# Fitting a minibinder to a Bacteroides DUF4136 protein

The target is a DUF4136 domain-containing protein from Bacteroides: MLLVCTPMLFAGNINDLFEKWKKDYQKSELVKWEEKIATEKDNAEIREESGIADLSVKKGEGFESSSAEVAKVLRADMANLKIDQPFVPIFNQKLPDNTLITILGHKGSKNWDKAYIVVVDKNNKSTVFRVEGSLSDASYKEHIESTVAMINQMAAMMSMMK

The starting design is a helical minibinder of 83 residues: HPRLRELERQAREAYEEFGRIFDAIIYFLVGGGPEKVREMGYEPEILLDLFDEAKRVHRRFLELFRQIMELRREIAREERRRR

The predicted pose of the binder on its target:
């Protein structure tokens, strides 16, 4: 008798999903695929423009899409995603207008070294990116964690006014 | 109460503005840089300007919320006195 094992039906991590989307969409007319390997000149500009001296980028890749079919796939995949170590949900909300925003981070041994961003807005416009780079935990806490805390607080307070 | 409705409108406006600034920060970070942020209607010199603006809008929202809650308490007290 053959035993049925279904471990792969419960999804991989966000990196596995990103590799699936890359395979499906990189050459598809449904998306505008973008990929850039950052130079040292790029990083000098990024640090100057951001004002964050310990921010660097190695590579960014992903896509934008106006396809409702892509938006539907992204919403389904993100709904089935299990967020486990080593990935950290920096921000993961569906807004009242049905906009989906998910930001997952990966903290390496010293610094945050990867981020996955998935946005699907109310008009089914999608933005998906994987960024490899570096940001110190101190800068993450000062700027990103604090800003996320502010929007979460305001959302709770808006709920109290109802 | 017209004053309460106006304060609530302003608080909603501040919350929505924070959301737009947050989106701009996200798009700056995903490789759009200042160009993408300008397309969204913001004119930051650096990303930290967006973080600073978010802090200003957040503080304005907190002040509006405080005023709303105080006015609601005052209205409740006045309604008790009229009974």
């Amino acid at each position: 008798m053959l035993l049925v094992c279904t471990p792969m039906l419960f999804a991989g991590n966000i990196n596995d999903l990103f590799e699936k989307w890359k395979k499906d969409y990189q050459k598809s007319e449904l998306v505008k695929w973008e990929e850039k390997i950052a130079t040292e000149k790029d990083n000098a500009e990024i640090r100057e423009e951001s004002g964050i001296a310990d921010l660097s980028v190695k590579k960014g890749e992903g896509f934008e899409s106006s396809s409702a079919e892509v938006a539907k796939v992204l919403r389904a995949d993100m709904a089935n995603l299990k967020i486990d170590q080593p990935f950290v949900p920096i921000f993961n909300q569906k807004l009242p207008d049905n906009t989906l925003i998910t930001i997952l981070g990966h903290k390496g041994s010293k610094n945050w070294d990867k981020a996955y961003i998935v946005v699907v807005d109310k008009n089914n416009k999608s933005t998906v990116f994987r960024v490899e780079g570096s940001l110190s935990d101190a800068s993450y806490k000062e700027h990103i964690e604090s800003t996320v805390a502010m929007i979460n607080q305001m959302a709770a307070m808006m709920s109290m006014m109802k | 109460h017209p004053r309460l409705r106006e304060l609530e409108r302003q608080a909603r406006e501040a919350y929505e503005e924070f959301g737009r600034i947050f989106d701009a920060i996200i798009y700056f970070l995903v490789g759009g840089g200042p160009e993408k942020v300008r397309e969204m209607g913001y004119e930051p010199e650096i990303l930290l300007d967006l973080f600073d603006e978010a802090k200003r809008v957040h503080r304005r929202f907190l002040e509006l919320f405080r005023q709303i809650m105080e006015l609601r308490r005052e209205i409740a007290r006045e309604e008790r006195r009229r009974r």

The site is largely hydrophobic. A helical stretch of the target presents Thr147, Ile151 and a row of methionines: Met150, Met154, Met157, Met158, Met160 and Met161. Its strands contribute Phe91, Ile103 and Ile117, while its Glu49 and Ser50 offer backbone hydrogen bonds. Nothing here is measured: every structure and effect on binding is a model's prediction.

Each step makes substitutions in the running best, initially the starting design.

## Tyr15→Arg and Lys36→Glu

Are Tyr15→Arg and Lys36→Glu harmful or helpful? Neither, the prediction suggests, so the running best stands. On binder helix 1, arginine keeps tyrosine's contacts with target Ala155 and Met158, perhaps through its long carbon stem, but loses Met154. Position 36, on helix 2, has no steady partner with either charge.

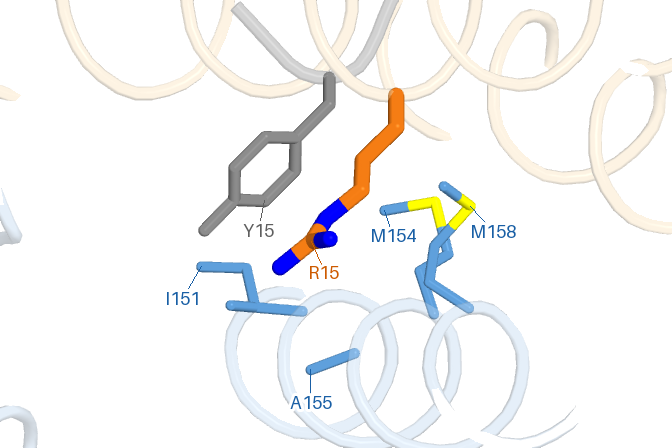
Tyr15→Arg, with the old side chain gray, the new one orange, and target Ile151, Met154, Ala155 and Met158 blue. The close-ups each come from a single predicted structure, whose polar contacts are dashed; the discussion ignores those that don't recur across predictions.

## Glu45→Gly and Ile46→Tyr

Tighter or looser binding after Glu45→Gly and Ile46→Tyr? Neither, really, as modelled, and the pair is set aside. Both helix 3 positions ease away from target Glu49: glycine loses a faint contact, and tyrosine only grazes where isoleucine rested. These side-chain contacts seem to contribute little.

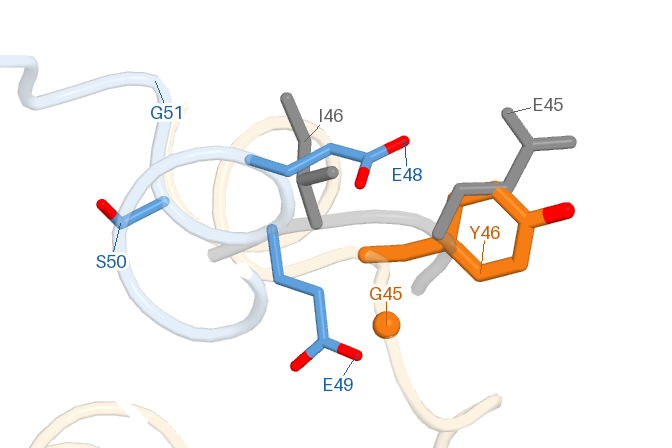
Ile46→Tyr and Glu45→Gly beside target Glu48, Glu49, Ser50 and Gly51.

## Phe61→Met and Phe65→Leu

Does the variant with Phe61→Met and Phe65→Leu retain, exceed or fall short of the running best's binding? It is predicted to fall far short. On helix 3, Phe61 lies against target Met154, Met157 and Met158, and Phe65 against Met157, Met160 and Met161. The variant cannot be placed reliably on the target. Methionine's polarizable sulfur suits aromatic faces, so losing the rings is a plausible cause, though their effects cannot be separated.

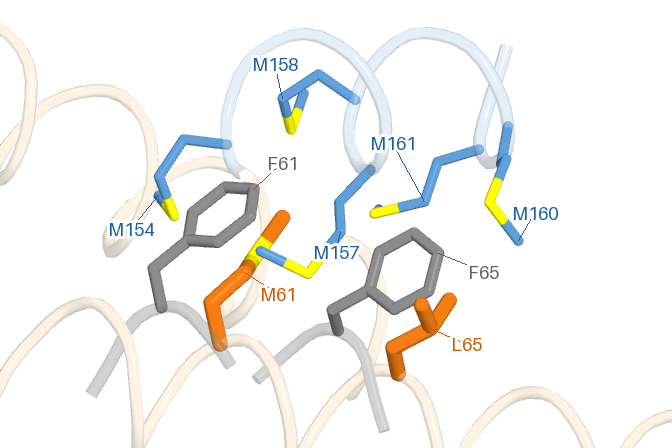
Phe61→Met and Phe65→Leu with target Met154, Met157, Met158, Met160 and Met161.

## Phe18→Met and Leu62→Lys

Do Phe18→Met and Leu62→Lys hurt or help? Neither, by prediction, and they are not kept. On helix 1, methionine preserves the ring's contacts with target Ile151 and Met154 but gives up Thr147 and Met150. On helix 3, lysine meets target Met157 as leucine did. Flexible chains apparently supply enough nonpolar surface here.

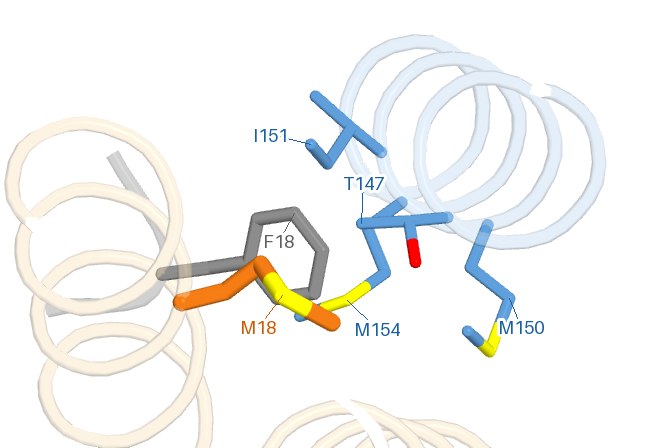
Phe18→Met with target Thr147, Met150, Ile151 and Met154.

## Ala11→Lys

Is binding tighter or looser with Ala11→Lys? Looser, in the model. The helix 1 alanine only brushes target Met158 and Met161, whereas lysine presses against both. Contacts shift elsewhere too, with binder Leu48 leaving target Gly51 and His143. A long, charged residue among methionines may nudge the binder out of position.

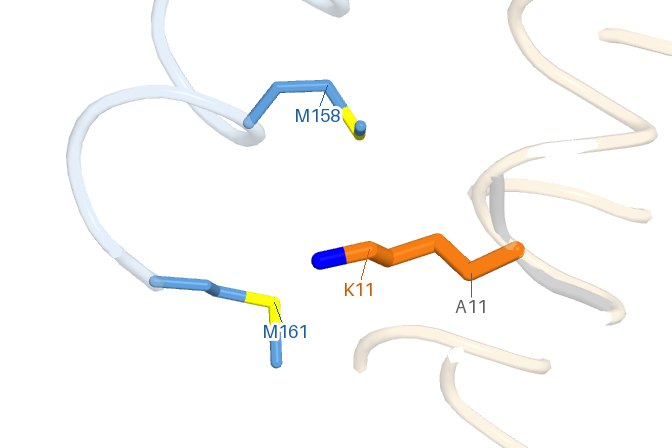
Ala11→Lys near target Met158 and Met161, with the old binder overlaid on the new pose.

## Ala11→Ser and Leu62→Val

With Ala11→Ser and Leu62→Val, does binding match, beat or trail the running best? Computed binding about matches it, so nothing carries forward. Serine stays small and just skims target Met161, while valine keeps leucine's contact with target Met157. This fits a preference for small residues at 11 and tolerance at 62.

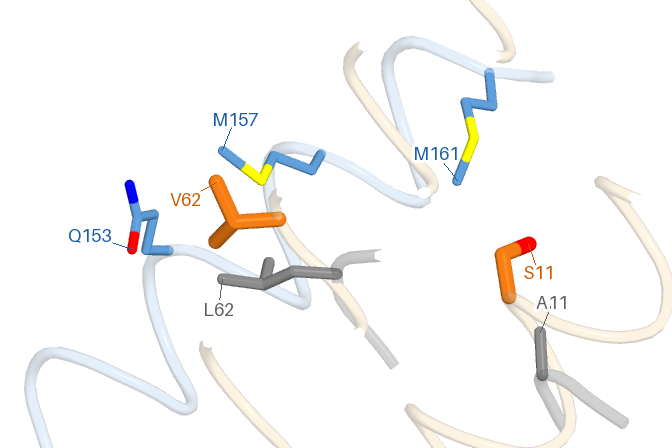
Leu62→Val and Ala11→Ser with target Gln153, Met157 and Met161.

## Leu29→Tyr

Is Leu29→Tyr harmful or helpful? Harmful, the model suggests. The helix 1 leucine has no lasting contact, while tyrosine reaches target Ser50, Ile52 and Leu55. However, binder Leu48 and Phe51 both lose target His143. Accommodating the ring's polar hydroxyl may cost more than the new contacts return.

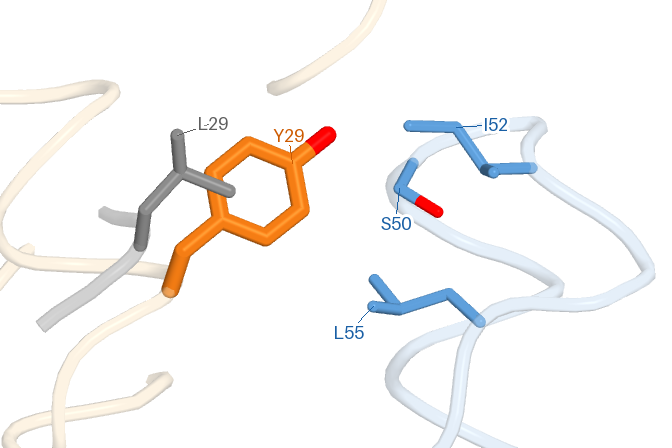
Leu29→Tyr with target Ser50, Ile52 and Leu55.

## Ile46→Gln and His58→Met

Tighter or looser after Ile46→Gln and His58→Met? Far looser, by prediction, with no trustworthy bound arrangement. In helix 3 of the running best, Ile46 touches target Glu49, while His58 rests on target Met150 and Met154 and hydrogen-bonds to Gln153. Methionine lacks histidine's ring and polar nitrogens. Since position 46 tolerates tyrosine, suspicion falls on 58, without proof.

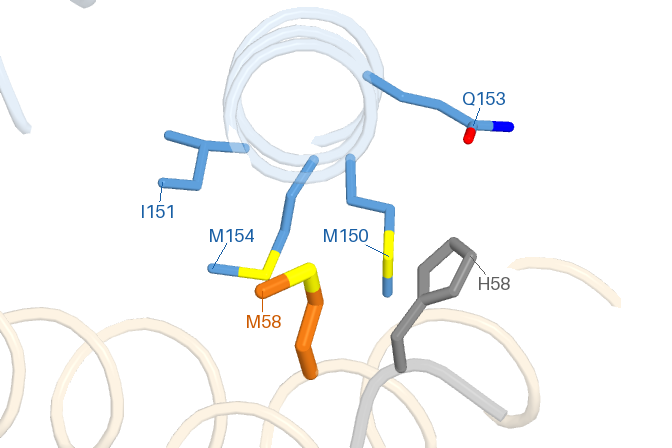
His58→Met with target Met150, Ile151, Gln153 and Met154.

## Arg72→Asn

Does Arg72→Asn retain, exceed or fall short of the running best's binding? It is expected to retain it, and is not adopted. The helix 3 arginine lies along target Met161 and hydrogen-bonds to its backbone. The shorter asparagine loses both interactions, while binder Tyr27 gains target Val119. That hydrogen bond looks dispensable.

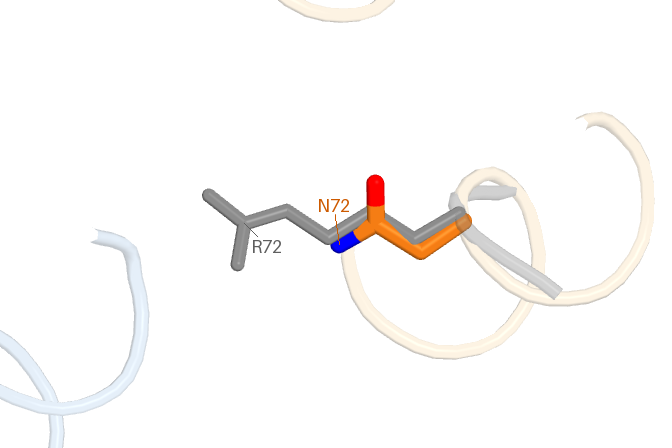
Arg72→Asn, with the old binder overlaid on the new pose and no target residue near enough to draw.

## Leu48→Met

Does Leu48→Met help or harm? Neither, as computed, so leucine stays. This helix 3 leucine contacts target Gly51 and His143 and shares a backbone hydrogen bond with Ser50. Methionine only skirts target Glu49, Ser50 and Gly51. The contacts do not explain why so little changes.

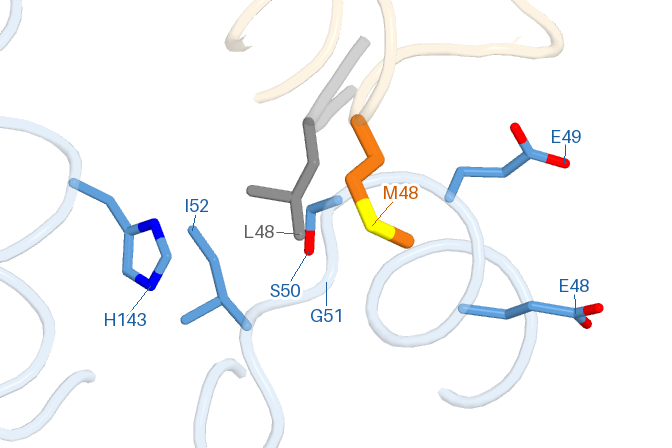
Leu48→Met with target Glu48 through Ile52 and His143.

## Phe22→Leu and Lys55→Ala

Do Phe22→Leu and Lys55→Ala tighten or loosen binding? Neither, really, in the prediction, and the running best stands. On helix 1, leucine holds target Phe91 and Ile151 but not Thr147 or Val148. On helix 3, alanine still reaches target Met150. Smaller nonpolar residues seem adequate, although new contacts, such as binder Tyr15 with target Leu95, may compensate.

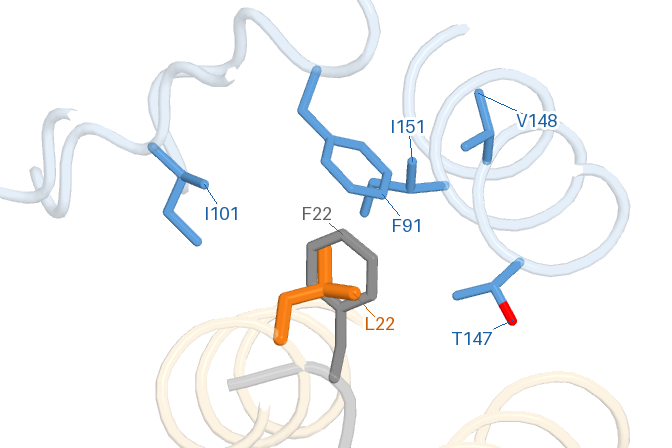
Phe22→Leu with target Phe91, Ile101, Thr147, Val148 and Ile151.

## Phe51→Leu and His58→Trp

Do Phe51→Leu and His58→Trp leave binding level with, above or below the running best? Below it, as modelled. On helix 3, leucine keeps target Thr147 but loses His143. Tryptophan still covers target Met150 and Met154, without the hydrogen bond to Gln153. Either loss could matter, as could tryptophan's bulk, since binder helix 1 also sheds contacts.

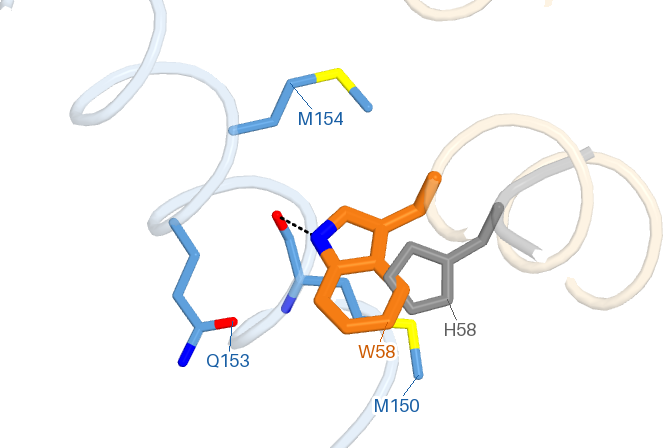
His58→Trp with target Met150, Gln153 and Met154.

## Leu48→Ala and Phe61→Leu

Are Leu48→Ala and Phe61→Leu harmful or helpful? Very harmful, according to the model, which finds no dependable placement. Alanine trims the side chain that meets target Gly51 and His143, and leucine removes the ring among target Met154, Met157 and Met158. Given the tolerance for methionine at 48, the missing ring is the likelier cause, though it is not isolated.

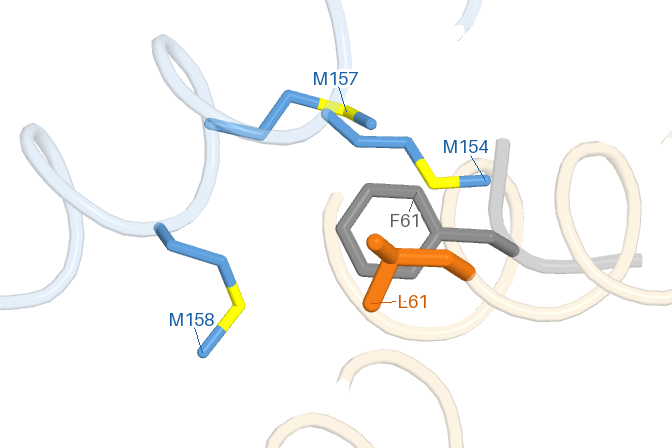
Phe61→Leu with target Met154, Met157 and Met158.

## Leu29→Phe and Leu47→Met

Tighter or looser binding after Leu29→Phe and Leu47→Met? Tighter, by prediction, and both enter the running best. Phenylalanine gives position 29 a hydrophobic contact with target Leu55, without tyrosine's hydroxyl. On helix 3, methionine only grazes target Glu49, where leucine made a backbone hydrogen bond and leaned on Ser50. The ring is a tempting explanation, but the gain belongs to the pair.

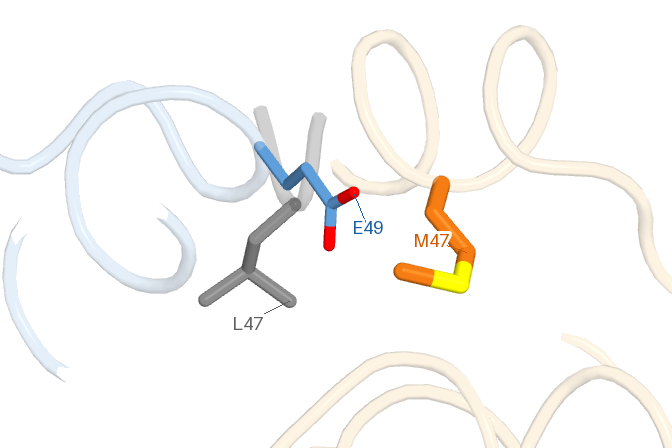
Leu47→Met near target Glu49, with the old binder overlaid on the new pose.

## Phe29→Met

Does Phe29→Met retain, exceed or fall short of the new running best's binding? It falls short in the prediction, so phenylalanine stays. Methionine keeps target Leu55 and even adds Ile144, so contacts alone do not explain the loss. A rigid, nonpolar ring may fit better than a flexible chain.

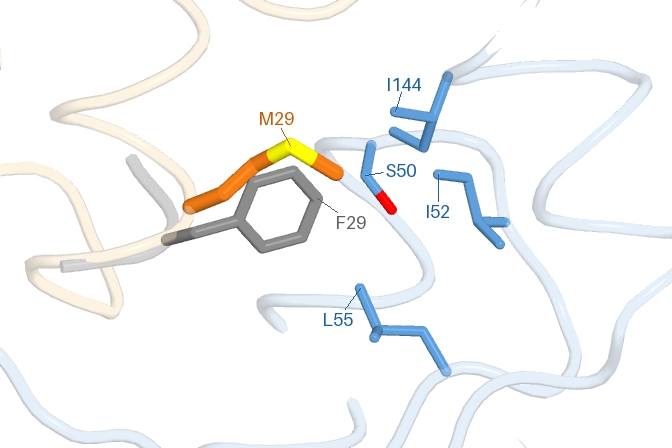
Phe29→Met with target Ser50, Ile52, Leu55 and Ile144.

## Phe61→Trp

Is Phe61→Trp a help or a hindrance? A large hindrance to computed binding. Tryptophan still meets target Met154, Met157 and Met158, but loses Met161, which phenylalanine now reaches. Binder Leu62 and Phe65 also part from target Met157 and Met160, respectively. The larger ring may wedge the helices apart.

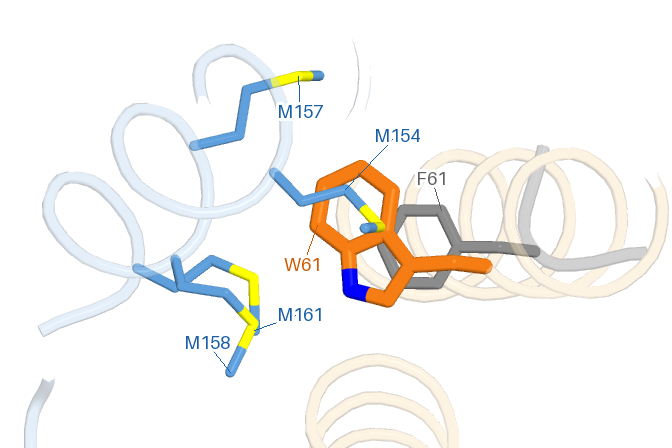
Phe61→Trp with target Met154, Met157, Met158 and Met161.

## Asp23→Arg

Is binding tighter or looser after Asp23→Arg? Tighter, the model predicts, and arginine joins the running best. The helix 1 aspartate hardly reaches target Ile101. Arginine lies against target Leu95 and forms a salt bridge with Asp97, so its length and positive charge probably both suit this loop.

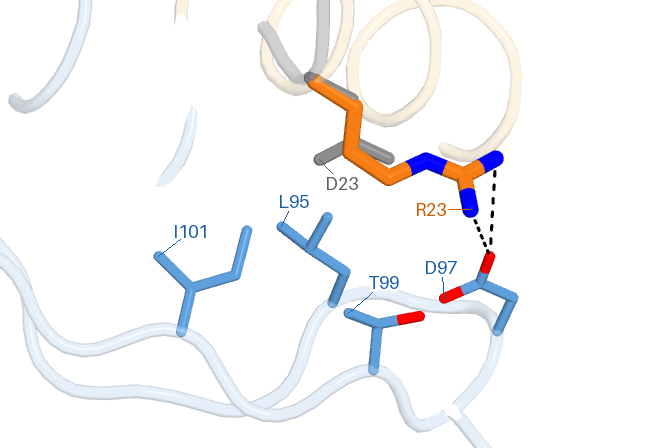
Asp23→Arg with target Leu95, Asp97, Thr99 and Ile101.

## What this target wants

The overall best carries Asp23→Arg, Leu29→Phe and Leu47→Met, and is predicted to bind far better than the start, with a confidently modelled interface: HPRLRELERQAREAYEEFGRIFRAIIYFFVGGGPEKVREMGYEPEIMLDLFDEAKRVHRRFLELFRQIMELRREIAREERRRR

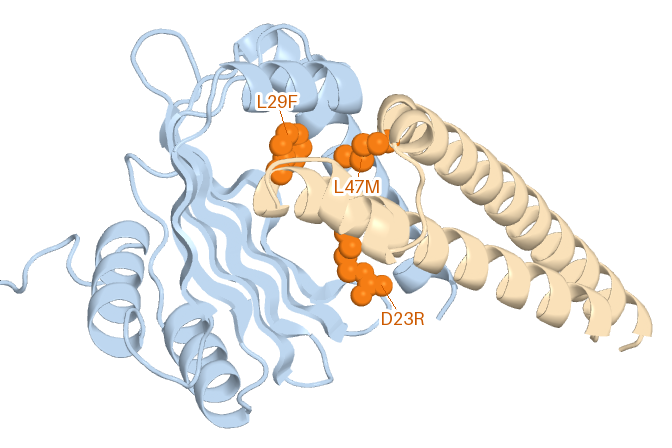
The final complex, with the target pale blue, the binder pale orange and the substituted side chains as orange spheres.

The predictions favor rings of the proper size against the target's methionines. Binder Phe61 is the clearest case, with Phe65 and the hydrogen-bonding His58 supported only by paired substitutions. They also favor arginine at 23, facing target Asp97, and phenylalanine at 29, facing target Leu55, in a binder that includes Met47.

Binder positions 15, 18 and 22 cover much of the hydrophobic site but accept the replacements tried, as do 62 and 72. The predictions discourage tryptophan at 61, lysine in place of a small residue at 11, tyrosine or methionine at 29, and the pairs that remove Phe61 or His58. Throughout, a new contact is best judged alongside what it displaces.